The target, the bacterial small ribosomal subunit protein bS16, offers a binder a surface crowded with arginine and lysine. An antibody has to accommodate those long, positively charged side chains along with the aromatic, nonpolar and acidic residues scattered among them. Every structure and binding outcome here was computed, and none was measured in an assay.

Target sequence: MPVRIRLRRMGRKKKPFYRIVVVDSRNPRDGKYIESLGHYNPLTEPAEVRIDEEKAFSWLQRGAVPSETALSLLKKVGVLKKWHEKQKRAALIKALSTDENIGTAESTKESAAQPGVSEEEQEQQVD

Starting antibody Fv: VH: QVQLQQPGAELVKPGASVKLSCKASGYTFTNYIMHWVKQRPGHGLEWIGEIYPKDGDTNYNEKIQKKATLTADKSSSTAFMQLSSLTSEDSAVYYCARQDSFGVIDVWGAGTTVTVSS VL: DILLTQSPAILSVSPGERVSFSCRASQSIHDNLHWYQQRTNGSPRLLIKYASESDSGIPSRFSGSGSGTDFTLSINSVESEDIANYYCQQTEDDTLTFGSGTKLEIK

Folding the sequences together gives this model.
């Protein structure tokens, strides 16, 4: 999918803060973006990060691929862990609702959303 | 809890200077940009400039005649704006306002009314 | 510099009516637009940040929308306490600008 999650630099030259944004992967780094998921300021003590979990879950479900830096922030705030647990729960519920079917492994394979973590680690798009 | 305290009024003569204060409390003063905004009676809001108290770096509105010099005292958590060569055009309410860590001005002082009387 | 044009200058409505405030930017500012309320003799108060995100404690009748160059603040059922001036403000670049404001009057 051409949709990615990455950081957009804001603020003055030596006083940056960042928006965590969803973009079409063909857009310039500082170009238009579809939606903001949150903010990150590395210069405060402690560094401040805020991510809208519902928006992040929605875009991850749609197959958005985080950059290495965006993935690190999602992991740091616990959103990535919660999203993976949500995906595991959804797959289990689907498997249970089809336990009268031929193969549980087939339904698990078919019900798996794109495993965004492995694809995200291979695609190193950073700022 | 975040508060910006400003004196209510200053009466000054034309040609004089005045130094307005903005005392911050309830947050780490050095972490956040402080803005100053002018509002003449019956008019809108005009951005004067900003200061980052950690290092004293300033950025001023280039579209207006420079009357202001912004400073900050980290030990007292107080921002200052000195206005010089005052005229009746400078009679206004002057606000200080804090920018949060994500670029939004979220807390305003009550403003200081400066009256320049001849 | 980025210019913000607010229209109309004055809105006069009855209590309970829906009202919309317009802010147009001279160039795209994405969603880097914020709305402030200023009551008579009061300081500006943040209502909406980043075009559509309500600040903490803001009544649900206030909402914001738009992106790029055209932005709208809405009050879905105006109350008498909403009598105020409303300003948009942008943070796309290093030179902050405010719109000229729209005054809300209630008949």
């Amino acid at each position: 999918m051409p949709v990615r999650i990455r950081l957009r630099r804001m603020g003055r030259k030596k006083k940056p803060f960042y928006r965590i944004v969803v973009v079409d992967s063909r857009n310039p780094r500082d170009g238009k973006y579809i939606e903001s998921l949150g903010h990150y300021n590395p210069l405060t003590e402690p560094a401040e990060v805020r991510i809208d979990e519902e928006k992040a879950f929605s875009w991850l479900q749609r197959g958005a691929v985080p950059s290495e830096t965006a993935l690190s922030l999602l992991k740091k705030v616990g959103v990535l862990k919660k999203w993976h647990e949500k995906q595991k729960r959804a797959a289990l519920i689907k498997a249970l609702s089809t336990d009268e079917n031929i193969g549980t492994a087939e339904s698990t394979k078919e019900s798996a959303a794109q495993p965004g973590v492995s694809e995200e680690e291979q695609e190193q798009q950073v700022d | 809890q975040v508060q910006l305290q400003q004196p209510g009024a200053e009466l000054v003569k034309p040609g004089a200077s005045v130094k307005l204060s903005c005392k911050a409390s309830g947050y780490t003063f050095t972490n956040y940009i402080m803005h100053w905004v002018k509002q003449r009676p019956g008019h809108g809001l005009e951005w004067i400039g900003e200061i980052y108290p950690k290092d004293g770096d300033t950025n001023y509105n280039e579209k207006i005649q420079k009357k202001a010099t912004l400073t900050a005292d980290k030990s007292s958590s107080t921002a200052f704006m000195q206005l010089s060569s005052l005229t009746s055009e400078d009679s206004a309410v002057y606000y200080c306002a804090r920018q949060d860590s994500f670029g939004v001005i979220d807390v305003w002082g009550a403003g200081t009314t400066v009256t320049v009387s001849s | 510099d980025i210019l913000l044009t607010q229209s109309p200058a004055i809105l006069s409505v009855s209590p309970g009516e829906r009202v919309s405030f317009s802010c147009r930017a001279s160039q795209s500012i994405h969603d880097n637009l914020h709305w402030y309320q200023q009551r008579t003799n009061g300081s500006p108060r943040l209502l909406i940040k980043y075009a559509s995100e309500s600040d903490s404690g803001i009544p649900s009748r206030f909402s914001g929308s738009g992106s790029g160059t055209d932005f709208t603040l809405s009050i879905n059922s105006v109350e008498s306490e909403d009598i105020a001036n409303y300003y948009c403000q942008q943070t796309e670049d290093d030179t902050l600008t405010f719109g000229s404001g729209t005054k809300l009057e209630i008949k």

Antibody residues are labelled HC (heavy chain) or LC (light chain), and unlabelled residues belong to the target. Numbering is sequential along each chain. Each mutant was compared with the parent sequence, meaning the best design up to that point.

## HC F102Y and LC E53D

The first mutant, HC F102Y with LC E53D, was predicted to bind worse. In CDR-H3, HC F102 had rested against H39, Y40, N41, E48 and R50, while LC E53 only grazed R19. Tyrosine's added hydroxyl may have been hard to accommodate, but the mutant had no reliable model to confirm this.

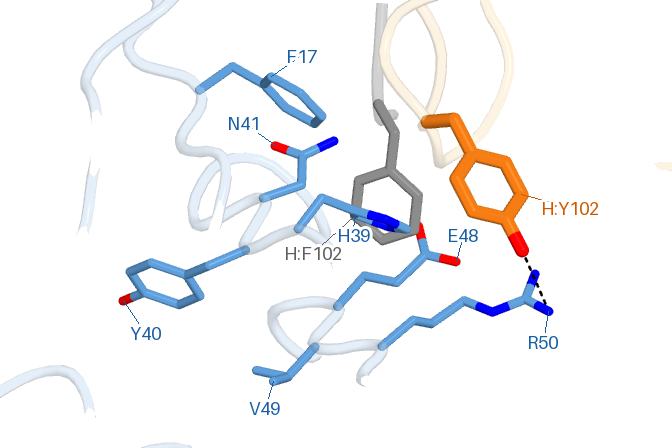
HC F102Y near H39, Y40, N41, E48 and R50, with the old side chain gray, the new one orange and target residues blue. Here and below, any dashes link polar atoms that lie close in one sampled model; the text follows the consensus of the predictions, so the two can differ.

## HC Y52E and LC D31A

Combining HC Y52E with LC D31A lowered predicted affinity. HC Y52 had lain against K15, and LC D31 had formed a salt bridge with R19 and a hydrogen bond with Y33. The mutant's placement was uncertain, but alanine can make neither bond, and glutamate lacks tyrosine's broad packing surface.

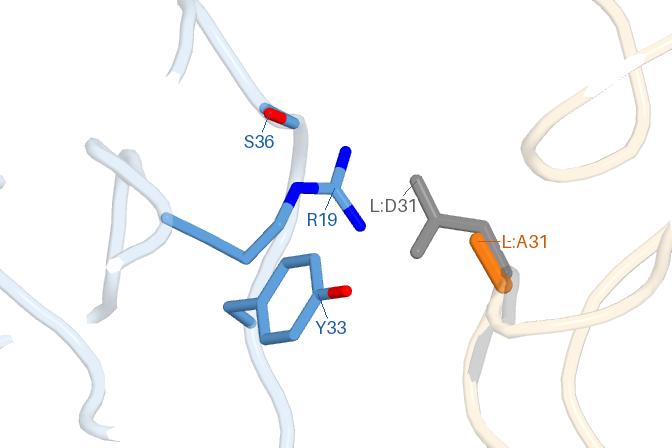
LC D31A beside R19, Y33 and S36, overlaid on the parent's pose.

## HC V104T and LC H30I

With HC V104T and LC H30I, predicted affinity rose, and this mutant became the parent sequence. In CDR-L1, histidine had contacted K32 and Y33, whereas isoleucine settled against G31 and Y33. A nonpolar side chain plausibly suited that glycine and aromatic ring. HC 104 made no lasting target contact in either form, though an indirect contribution remained possible.

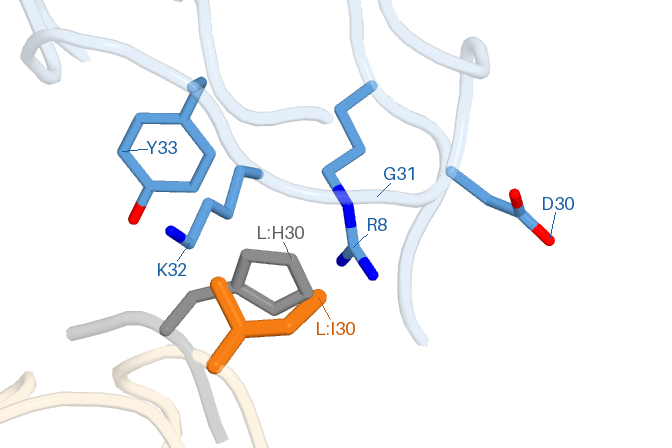
LC H30I beside G31, K32 and Y33.

## HC E50P and HC D57T

The HC E50P and HC D57T mutant was predicted to bind far worse. These CDR-H2 acids had both paired with R12, and HC D57 also with K15. No dependable pose emerged. Losing the negative charges was a likely cause, and proline may also have distorted the backbone.

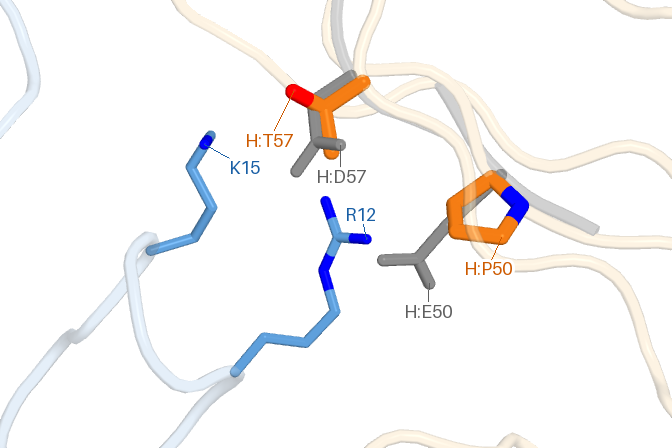
HC E50P and HC D57T near R12 and K15, overlaid on the parent's pose.

## HC N31G and HC S101T

HC N31G plus HC S101T left predicted affinity about level, so the parent sequence stayed. Glycine gave up asparagine's contact with T44 and its hydrogen bond to the E45 backbone, and HC Y32 lost its bond to E48. Threonine kept serine's hydrogen bonds to N41 and E48 while adding contact with T44, so gains and losses may have cancelled.

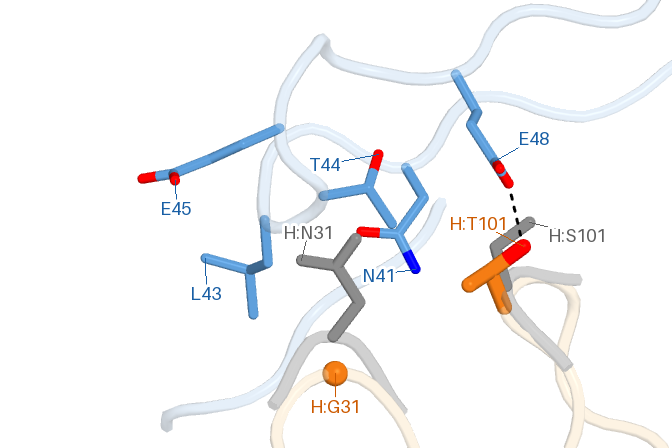
HC N31G and HC S101T around N41, T44, E45 and E48.

## HC T58D and HC F102K

Predicted affinity fell sharply with HC T58D and HC F102K. HC T58 had only brushed R12, whereas HC F102 had leaned on H39, E48 and R50. The mutant could not be placed reliably, but a positive lysine was probably a poor substitute for a nonpolar ring so near R50.

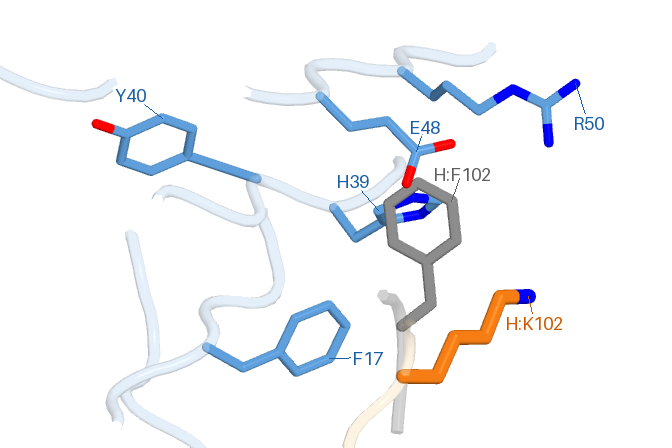
HC F102K near F17, H39, E48 and R50.

## LC E92P and LC D94E

LC E92P and LC D94E, both in CDR-L3, raised predicted affinity and were carried forward. Proline surrendered a salt bridge to R8 and only skimmed G11 and F17. The longer glutamate at LC 94 kept the contact with R12 and gained a hydrogen bond to the K13 backbone, while LC T91 came against M10. Elsewhere, R50 lost contact with HC F102 but also escaped the like charge of LC K49. A better-seated loop may have outweighed the lost salt bridge.

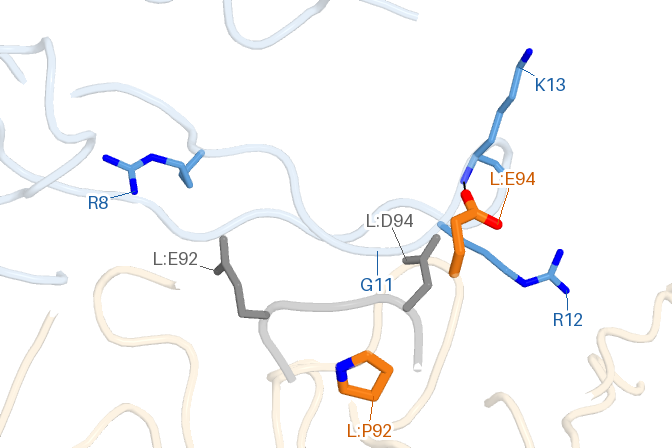
LC E92P and LC D94E beside R8, G11, R12 and K13.

## LC D31S and LC E94D

Pairing LC D31S with the reversion LC E94D gave much lower predicted affinity. The resulting pose was uncertain. Serine could not reproduce the salt bridge from LC D31 to R19, and aspartate at LC 94 was probably too short to reach the K13 backbone.

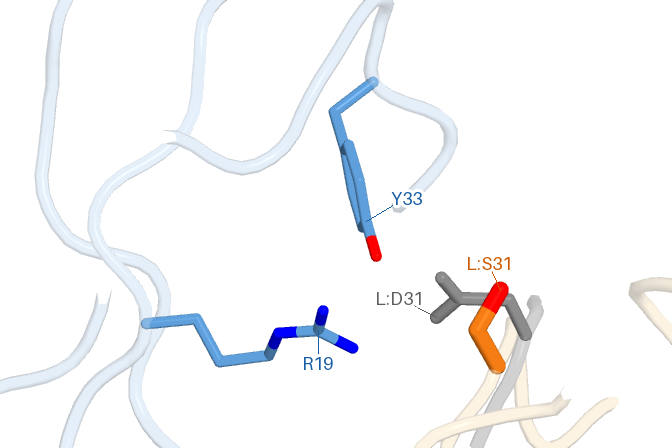
LC D31S beside R19 and Y33.

## HC E50Y and HC Q99W

A mutant carrying HC E50Y and HC Q99W was predicted to bind much worse. Tyrosine removed a charged partner of R12, and tryptophan added bulk where glutamine had just reached F17. Either might explain the failure to find a convincing pose.

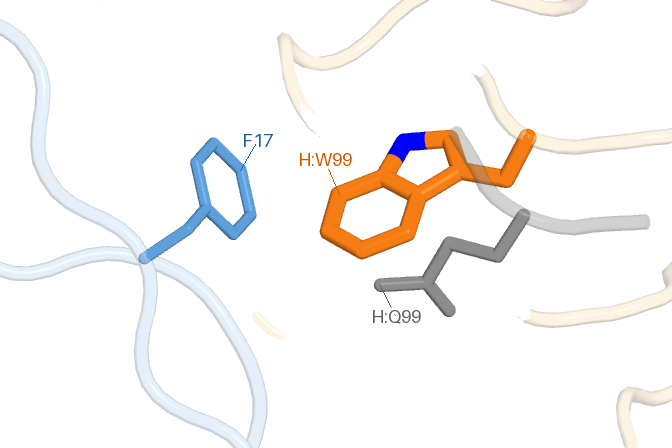
HC Q99W beside F17.

## LC I30E and LC P92E

Introducing LC I30E and LC P92E caused a large drop in predicted affinity. LC E30 formed a salt bridge with R8 in place of isoleucine's contact with G31. The restored LC E92 hardly reached R8, and LC T91 lost contact with M10. The new ion pair apparently could not pay for the lost packing.

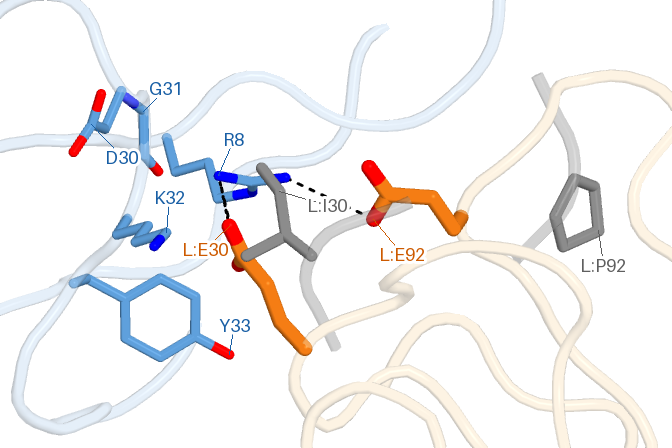
LC I30E and LC P92E near R8, G31, K32 and Y33.

## LC I30Q and LC D31W

LC I30Q together with LC D31W was predicted to bind far worse. Glutamine put a polar group where isoleucine had met G31, and tryptophan replaced the small acid that held R19 and Y33. Both changes plausibly spoiled the fit of CDR-L1, although no trustworthy pose was available.

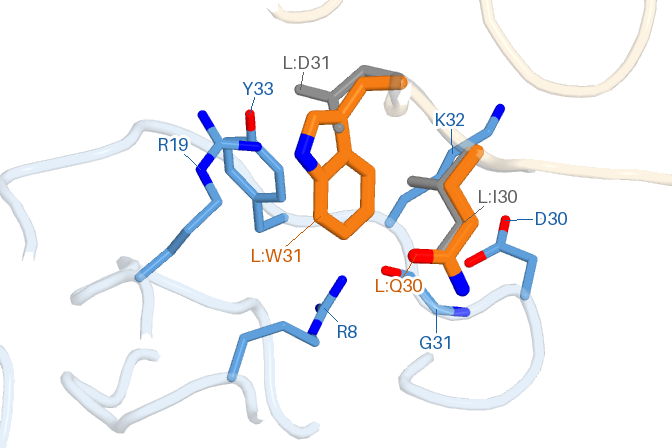
LC I30Q and LC D31W near R19, G31 and Y33, overlaid on the parent's pose.

## LC N32T and LC Y50R

For LC N32T with LC Y50R, predicted affinity was far lower. LC N32 had lightly touched M10 and R19, and the CDR-L2 tyrosine had lain against R19. Arginine in its place would probably repel R19, though the mutant's placement was unresolved.

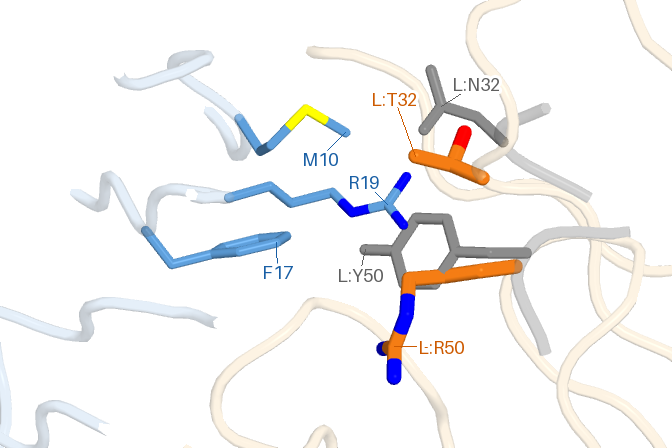
LC N32T and LC Y50R near M10, F17 and R19, overlaid on the parent's pose.

## HC N31S and HC Q99N

HC N31S and HC Q99N reduced predicted affinity steeply. Serine preserved the contacts with T44 and E45, and shortening HC 99 removed only a faint touch on F17. Farther away, HC K54 and LC E94 lost hydrogen bonds to the backbones of L43 and K13, respectively, and LC T91 left M10. The local contacts did not explain so large a drop.

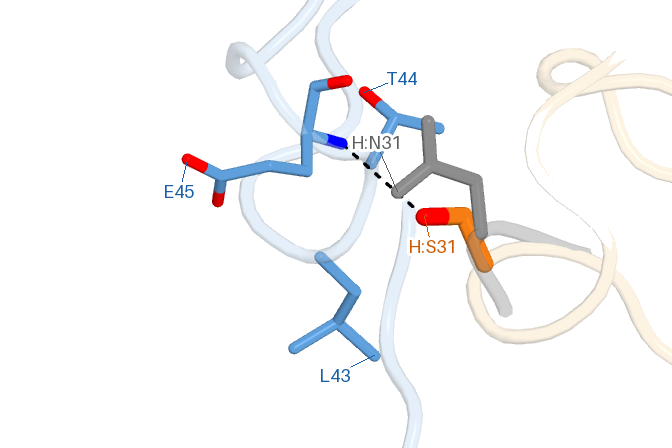
HC N31S beside L43, T44 and E45.

## HC F102I and LC N32D

The HC F102I and LC N32D mutant was predicted to bind better and became the parent sequence. Isoleucine kept phenylalanine's contact with H39, while aspartate turned a marginal position near M10 and R19 into a salt bridge with R8. LC I30 regained contact with Y33, although HC Y32 lost its hydrogen bond to E48. Pairing with R8 while preserving nonpolar contacts may have helped, but neither mutation was tested alone.

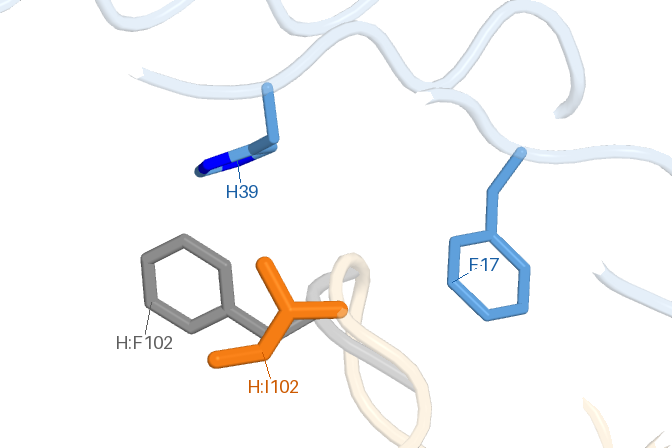
HC F102I beside F17 and H39.

## What bS16 asks of a binder

The best design carried HC F102I and V104T with LC H30I, N32D, E92P and D94E. It was predicted to bind far better than the starting antibody, with a confidently modelled interface.

Final sequence: VH: QVQLQQPGAELVKPGASVKLSCKASGYTFTNYIMHWVKQRPGHGLEWIGEIYPKDGDTNYNEKIQKKATLTADKSSSTAFMQLSSLTSEDSAVYYCARQDSIGTIDVWGAGTTVTVSS VL: DILLTQSPAILSVSPGERVSFSCRASQSIIDDLHWYQQRTNGSPRLLIKYASESDSGIPSRFSGSGSGTDFTLSINSVESEDIANYYCQQTPDETLTFGSGTKLEIK

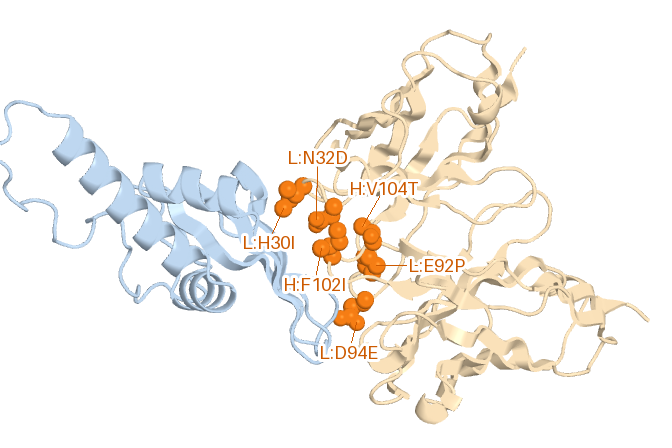
The final complex, with the target pale blue, the antibody pale orange and side chains changed from the start shown as orange spheres.

Because mutations came in pairs, individual preferences remain inferences. The predictions favor well-placed acids: HC E50 and D57 for R12, HC D55 and D57 for K15, LC D31 and E53 for R19, and LC D32 for R8. At LC 94, they favor glutamate, which reached the K13 backbone.

Between the charges, they favor nonpolar side chains at HC 102 against H39 and at LC 30 against G31 and Y33. Tyrosines at HC 52 and LC 50 lay against K15 and R19, and LC T91, next to the new proline, met M10 and F17. A small hydroxyl-bearing residue at HC 101 served N41 and E48.

The predictions argue against removing the acids at HC 50, HC 57 or LC 31, putting positive charge at HC 102 or LC 50, and resizing HC Q99. They also disfavor adding a salt bridge at the expense of packing, as at LC 30.